Q: The target is 50S ribosomal protein L7ae from Veillonellaceae: MTLEDLKQSSAVVGMKETQRAVEKKMAQCVFVASDCDEEIIQFLNNICIQYGVPIISSFTKKEIGRACHIKVKASACAVIDFR

The starting binder is a nanobody: QVQLQESGGGLVQAGGSLRLSCAVSGSDKDFNKYDWYRQAPGKQRELVASLLGNGTQVYADSVKGRFTITRDNAKNTVYLQMNSLKPEDTAVYYCHATRVSPSPGGYLGPYWGQGTQVTVSS

Structure prediction before any mutation:
């Protein structure tokens, strides 16, 4: 998935929102910012493996935030539907 | 009842190719996410490829550019084309299907196949 795919998707934004979406089996895939603390990246990686959710870690907080249509940086988001 | 049956595994030399198939029977409606996993001896099962609800493909870094996931909707069959195979690709490969949904009660699965062995010799 690209940033353009993310822009055209329905997503929840934020670490807590992402974790909840994965655990509630609502997530198609997860983006985690490449410039997050390693602890955060590892945490999301582990839950995504546990729940069978693909994770993408190649984009920055700024790029993810812009693709999710917010004016702030975002550590993570979960795609929950496609438009 | 829903069944996933993998086929197409076998013994192949390094650099070779295989195509795995996963036939979905019983009830093939309702799934919107298809995955291939693999498990090598003594290792944890890992996600190899996903086909998402909009047709987007996601791959593990170890297989990008070599593996391709596709689905034939008419045949209810999911494929994994594996090219440029390496000994480290040796594993049992499992098909996995779910429905993921933002709606309460919209989740379905998971369903697993029984697996097909892929062995890549050097």

Where do they meet?

A: The nanobody covers target strand residues Q28, C29 and F82 and loop residues M1, K25, G52 and P54, using all three CDR loops and some framework. Numbering runs sequentially along each chain, not by an antibody scheme. Every structure and change in binding described here is computed rather than measured.

Q: The first trial makes the binder substitutions L52→H and T56→I. Do they enhance affinity, reduce it or leave it alone?

A: They sharply reduce predicted affinity. In CDR2, L52 rests against target M1, C29 and F82, while T56 touches M1. The variant has no reliable pose. Polar histidine may suit that greasy patch poorly, but the two effects cannot be separated.

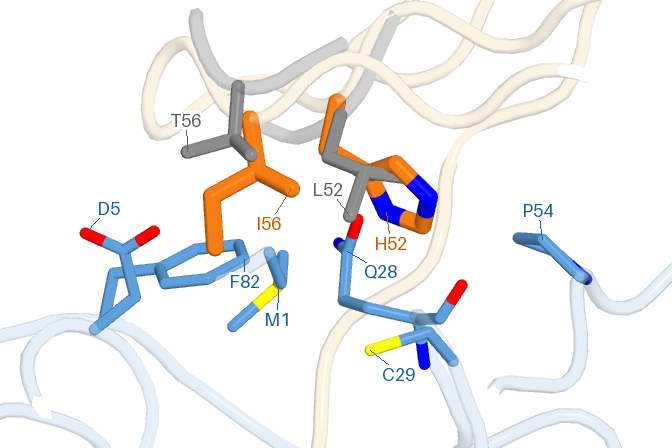
L52→H and T56→I are overlaid on the earlier pose near target M1, C29 and F82, with old side chains gray, new ones orange and target residues blue. Only one of the repeated predictions is pictured each time, with dashes for its possible hydrogen bonds; the text follows the consensus of the predictions, so the two can differ.

Q: Does V100→E with P102→I bind less well than the incumbent, the best design so far?

A: Yes, far less well in the prediction. In CDR3, V100 lies against target Q28, and P102 grazes target M26, I80 and D81. The new contacts are uncertain, though putting a charge in place of a packed valine could be costly.

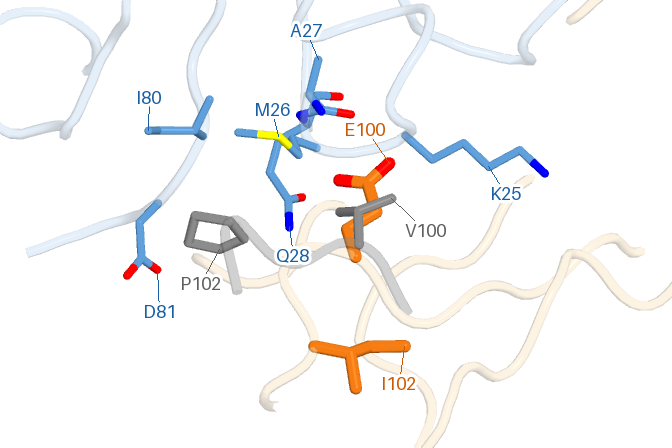
V100→E and P102→I are overlaid on the earlier pose near target M26, Q28 and I80.

Q: Stronger or weaker with V100→P and P102→R?

A: Much weaker, as modelled, with no dependable placement. Proline removes a backbone NH and restricts the loop, which might disturb the contact V100 makes with target Q28. Arginine's own effect is unknown.

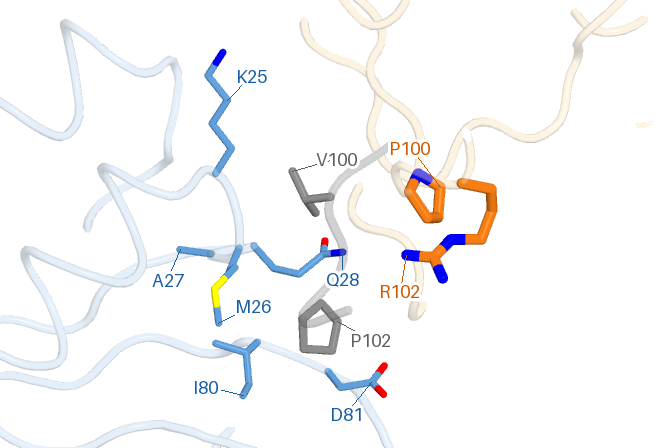
V100→P and P102→R are overlaid on the earlier pose near target Q28, I80 and D81.

Q: How would you classify K33→R with G53→R?

A: As strongly affinity-reducing, by prediction. K33 in CDR1 hydrogen-bonds to the backbone of target G52 and leans on target P54, while the backbone of binder G53 bonds to target Q28. The variant's pose is unresolved. Two bulky arginines may not fit these close contacts.

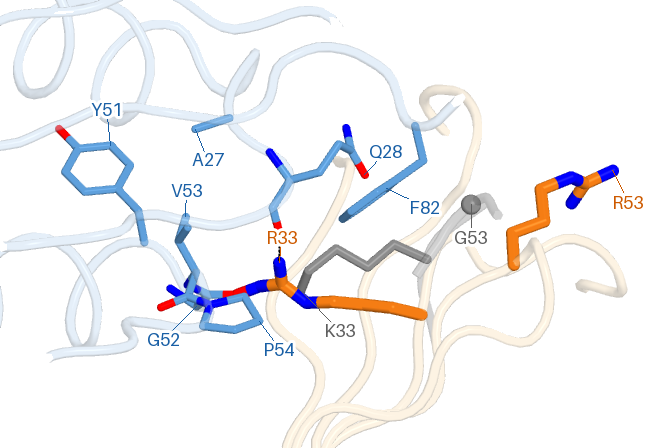
K33→R and G53→R are shown with target Q28, G52 and P54.

Q: Does L52→H with Y107→E weaken binding?

A: Yes, predicted binding falls steeply. Leucine's nonpolar contact with target M1, C29 and F82 is at stake, along with the CDR3 tyrosine lying against target K25. Glutamate could in principle pair with that lysine, but no trustworthy pose supports the idea.

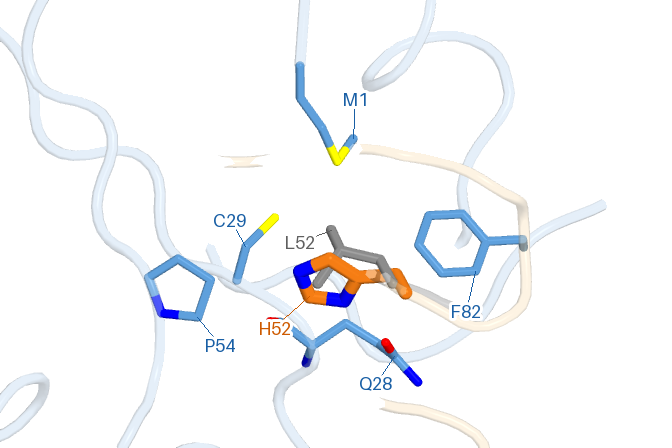
L52→H is overlaid on the earlier pose near target M1, C29 and F82.

Q: Which word fits N54→M with V100→I, stronger or weaker?

A: Weaker, by a wide computed margin. N54 in CDR2 touches target F82, and V100 touches target Q28. Methionine beside an aromatic ring and a slightly enlarged valine both sound reasonable, yet the variant cannot be placed reliably. The contacts do not explain why.

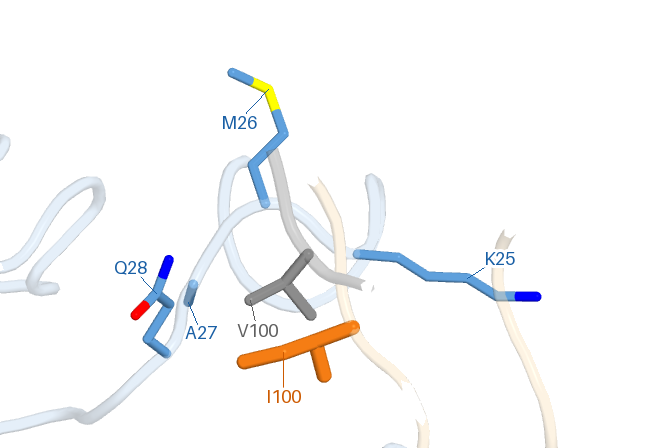
V100→I is shown with target M26, A27 and Q28.

Q: Is P102→T with Y107→N enhancing, reducing or neutral?

A: Heavily reducing, in the prediction, and the new contacts are unclear. Threonine may loosen the loop where proline skims target M26, I80 and D81, and asparagine offers target K25 much less surface than a tyrosine ring does.

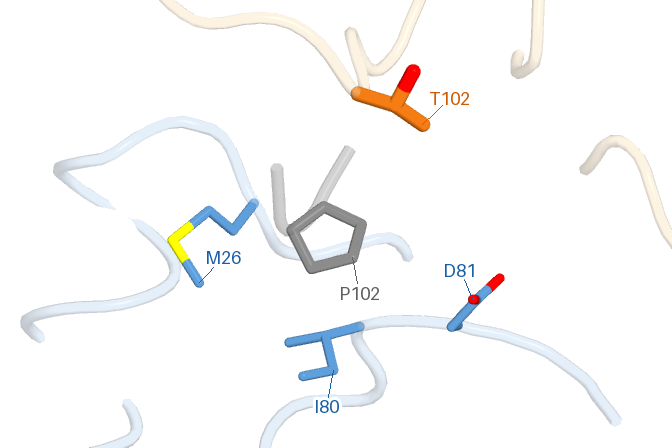
P102→T is overlaid on the earlier pose near target M26, I80 and D81.

Q: Does N54→Y with Y107→L bind less well than the incumbent?

A: Yes, it is expected to bind far less well. The original residues meet target F82 and K25 respectively, and their replacements yield no convincing pose. Every pair that removes Y107 loses, which suggests its ring is useful, although another substitution always accompanies it.

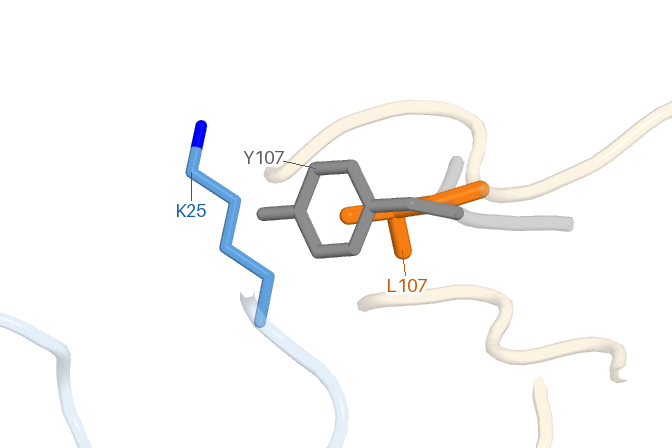
Y107→L is overlaid on the earlier pose beside target K25.

Q: Stronger or weaker for K33→H with S101→G?

A: Much weaker, as computed, without a settled pose. Histidine may be too short for lysine's bond to the backbone of target G52. S101 only brushes target K25 and M26, but glycine could make CDR3 floppier.

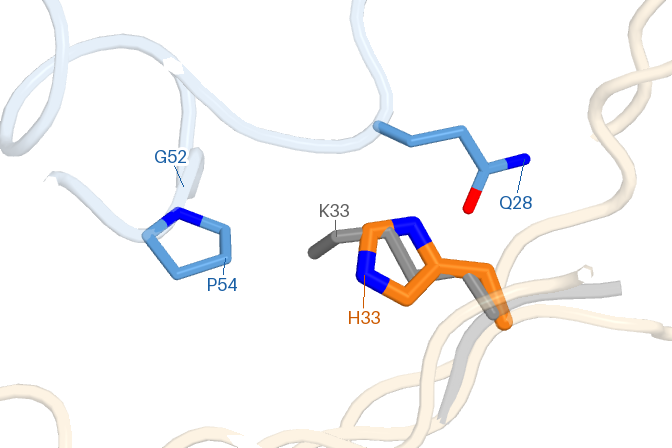
K33→H is overlaid on the earlier pose near target G52 and P54.

Q: How does N54→R with T56→I affect affinity?

A: It enhances predicted affinity, and this variant becomes the incumbent. Where N54 touches only target F82, R54 keeps that contact, hydrogen-bonds to target Q8, and lies along target R83 while bonding to its backbone. Binder I56 extends threonine's contact with target M1 to D5 and F82. Arginine's reach and isoleucine's larger nonpolar surface plausibly both help. T56→I also appears in the losing pair with L52→H, so a pair's outcome need not describe each member.

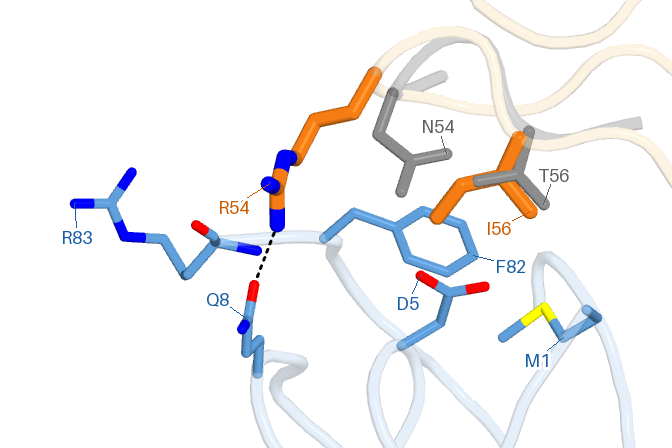
N54→R and T56→I are shown with target M1, D5, Q8, F82 and R83.

Q: Does adding I56→L and S101→E weaken binding?

A: Yes, greatly, in the model. Leucine still meets target M1, D5 and F82, and glutamate, like serine, hardly reaches target K25 and M26. Elsewhere, binder G53 loses its bond to target Q28, and R54 switches from the backbone of target R83 to that of F82. These shifts may contribute, but they do not clearly explain so large a loss.

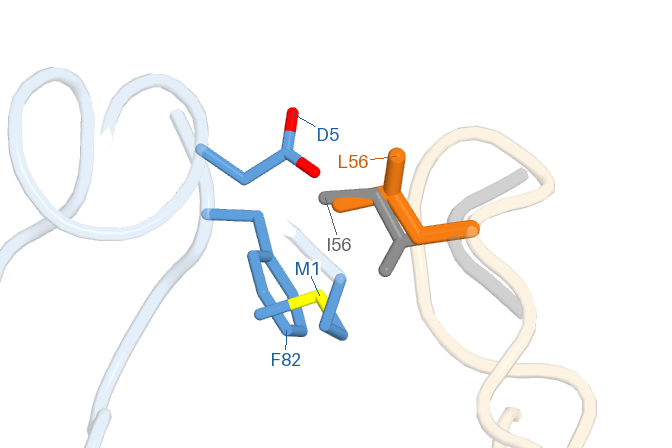
I56→L is shown with target M1, D5 and F82.

Q: Is L52→K with I56→A stronger or weaker?

A: Far weaker, by prediction. In the incumbent, L52 sits against target Q28, C29 and F82, and I56 also covers F82. No reliable pose emerges. A likely reading is that lysine brings charge into a largely nonpolar patch while alanine strips away packing.

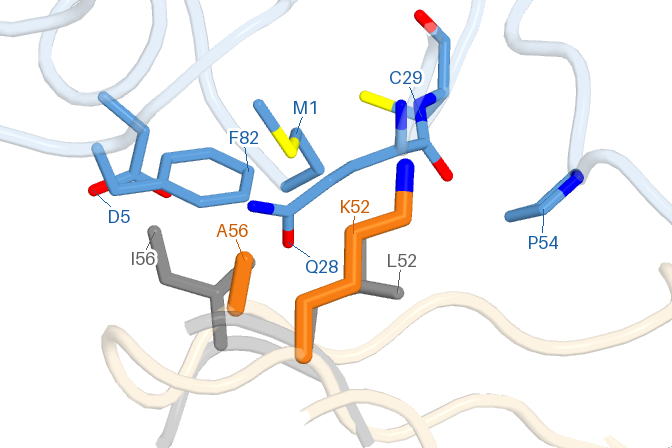
L52→K and I56→A are overlaid on the earlier pose near target M1, C29 and F82.

Q: Which class does L52→F with S101→N fall into?

A: Affinity-reducing, with a large predicted drop and an uncertain pose. Phenylalanine stays nonpolar but may be the wrong shape for leucine's place by target C29 and F82. S101 has little target contact, though its replacement could also matter.

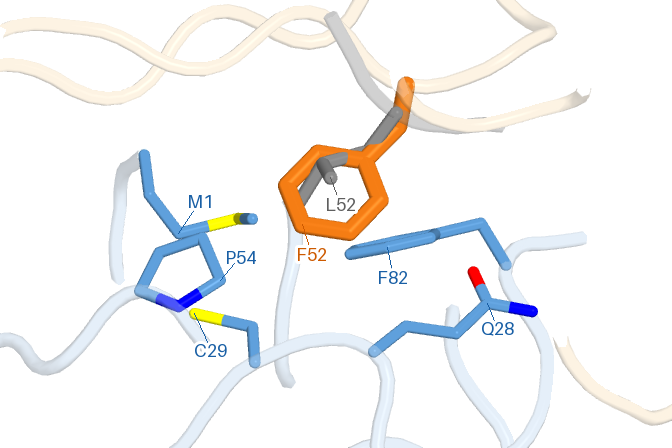
L52→F is shown with target Q28, C29 and F82.

Q: Does S101→P with P102→R bind less well?

A: No, it is predicted to bind better, and both substitutions enter the incumbent. Position 101 still only skims target K25 and M26. Position 102 trades proline's packing against target I80 for arginine's packing and salt bridge with target D81. That charge pairing may outweigh the loss of binder G53's bond to target Q28. P102→R loses earlier alongside V100→P, so its context appears important.

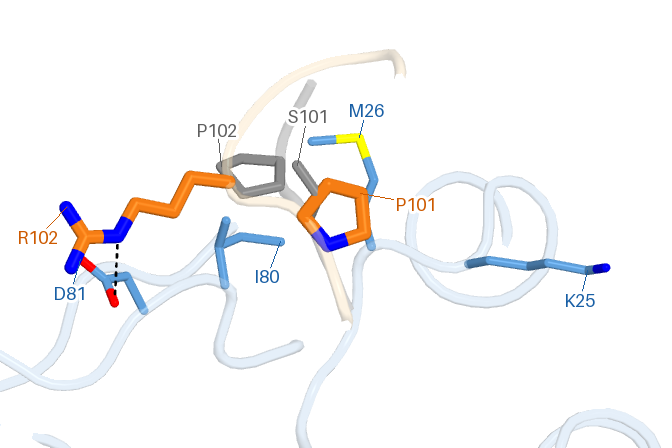
S101→P and P102→R are shown with target K25, M26, I80 and D81.

Q: Stronger or weaker with P101→S and S103→P?

A: Stronger, as modelled, making this the incumbent. The restored serine just grazes target K25, and P103 has no lasting target contact where S103 brushes M26. Meanwhile, R102 moves its packing from target D81 to I80. Direct contacts explain little here, but proline may shape the loop better at 103 than at 101.

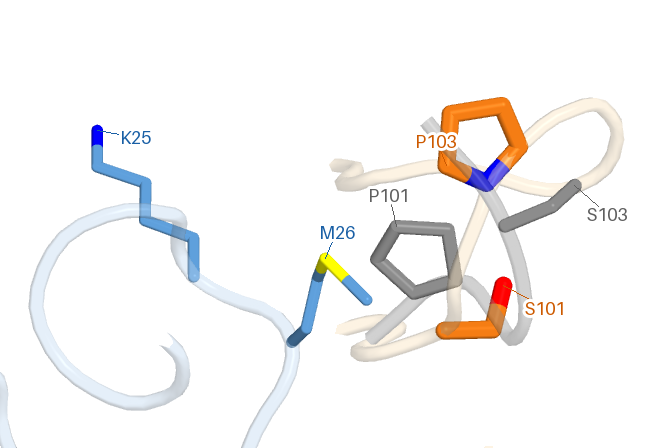
P101→S and S103→P are shown with target K25 and M26.

Q: Is K33→R with L52→F enhancing, reducing or neutral?

A: Strongly reducing, in the prediction. R33 keeps lysine's contacts with target G52 and P54. F52 retains target F82 but leaves C29 for Q28 and P54. Binder S50 loses target P54, and V100 loses target M26 and A27, suggesting that the added bulk displaces neighboring contacts.

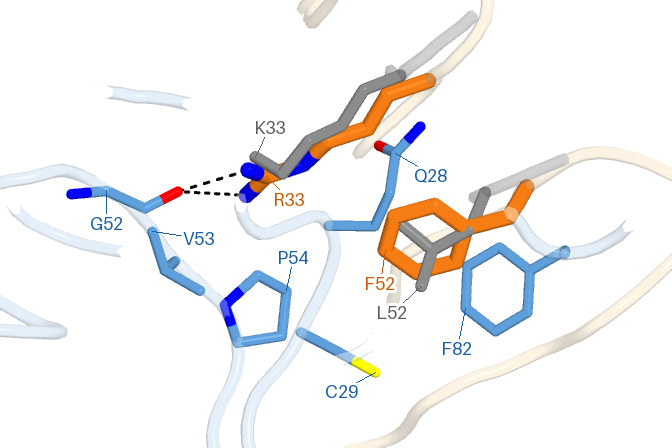
K33→R and L52→F are shown with target Q28, C29, G52, P54 and F82.

Q: Does L52→F with S101→P bind less well than the incumbent?

A: Yes, far less well, as computed, with no dependable pose. Leucine's fit against target C29 and F82 is again replaced, and the extra proline near target K25 could strain CDR3. All the pairs containing F52 lose heavily, which casts suspicion on the ring.

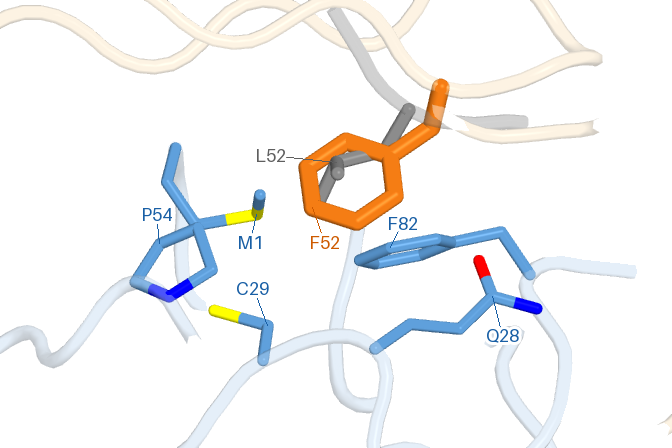
L52→F is shown with target C29, P54 and F82.

Q: Stronger or weaker for Q57→T with P104→F?

A: Weaker in the prediction, though less drastically. Binder position 57 keeps its backbone-to-backbone bond with target M1, and neither residue at 104 holds a steady target contact. S101 gains hydrogen bonding to the backbone of target K25 and packing against M26, while R102 loses target I80. CDR3 seems to rearrange, and its new contacts bring no net benefit.

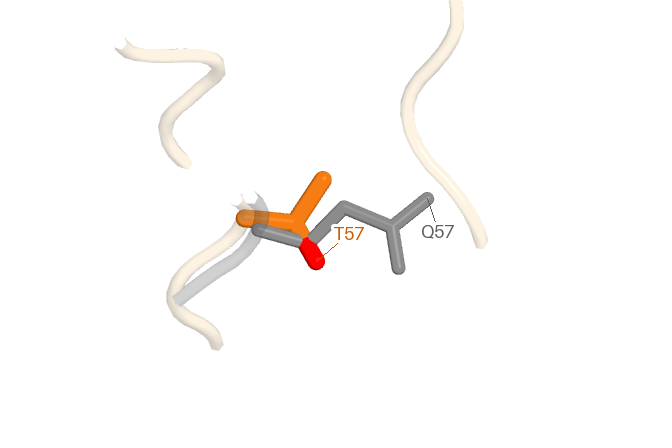
Q57→T is shown with no target residue close enough to draw.

Q: How would you classify K33→R with S101→P?

A: As sharply affinity-reducing, by prediction. R33 preserves the contacts with target G52 and P54, and P101 settles against target M26 where serine only skirts K25. However, V100 loses target A27 and R102 loses target I80, so a less favorable CDR3 shape may be responsible.

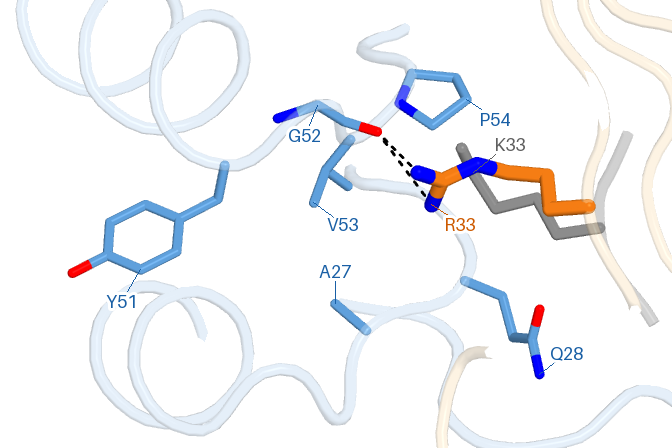
K33→R is shown with target G52, V53 and P54.

Q: Which design is best overall?

A: The incumbent carrying N54→R, T56→I, P102→R and S103→P: QVQLQESGGGLVQAGGSLRLSCAVSGSDKDFNKYDWYRQAPGKQRELVASLLGRGIQVYADSVKGRFTITRDNAKNTVYLQMNSLKPEDTAVYYCHATRVSRPPGGYLGPYWGQGTQVTVSS

It is predicted to bind far better than the starting design, with moderate confidence in the modelled interface.

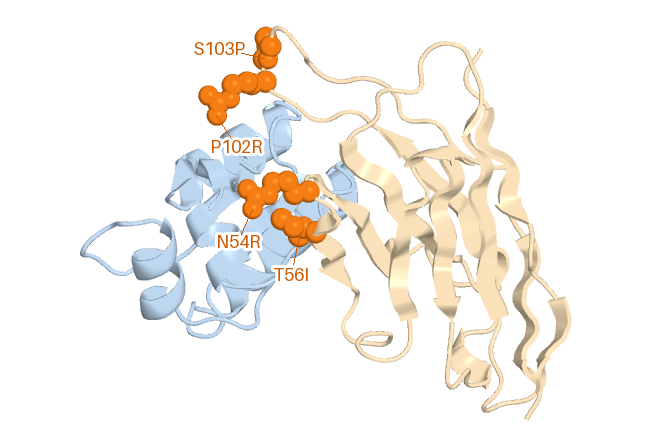
The final complex shows the target in pale blue and the binder in pale orange, with side chains that differ from the start as orange spheres.

Q: What does this target want from a binder?

A: The predictions favor nonpolar CDR2 side chains over target M1, C29 and F82, with leucine at binder position 52 and isoleucine at 56. Beside them, they favor a long hydrogen-bond donor, arginine at 54, reaching target Q8 and R83. Binder K33, L47, S50 and V58 surround target P54, while K33 and the backbone of Q57 bond to the target's backbone.

In CDR3, they favor compact V100 against target M26, A27 and Q28, long R102 against target I80, proline at 103, and aromatic Y107 against target K25.

They disfavor polar, charged or aromatic replacements for binder L52, changes to K33, V100 or Y107, and proline at 101 once P103 is present. Since every trial pairs two substitutions, these preferences for individual positions remain inferences.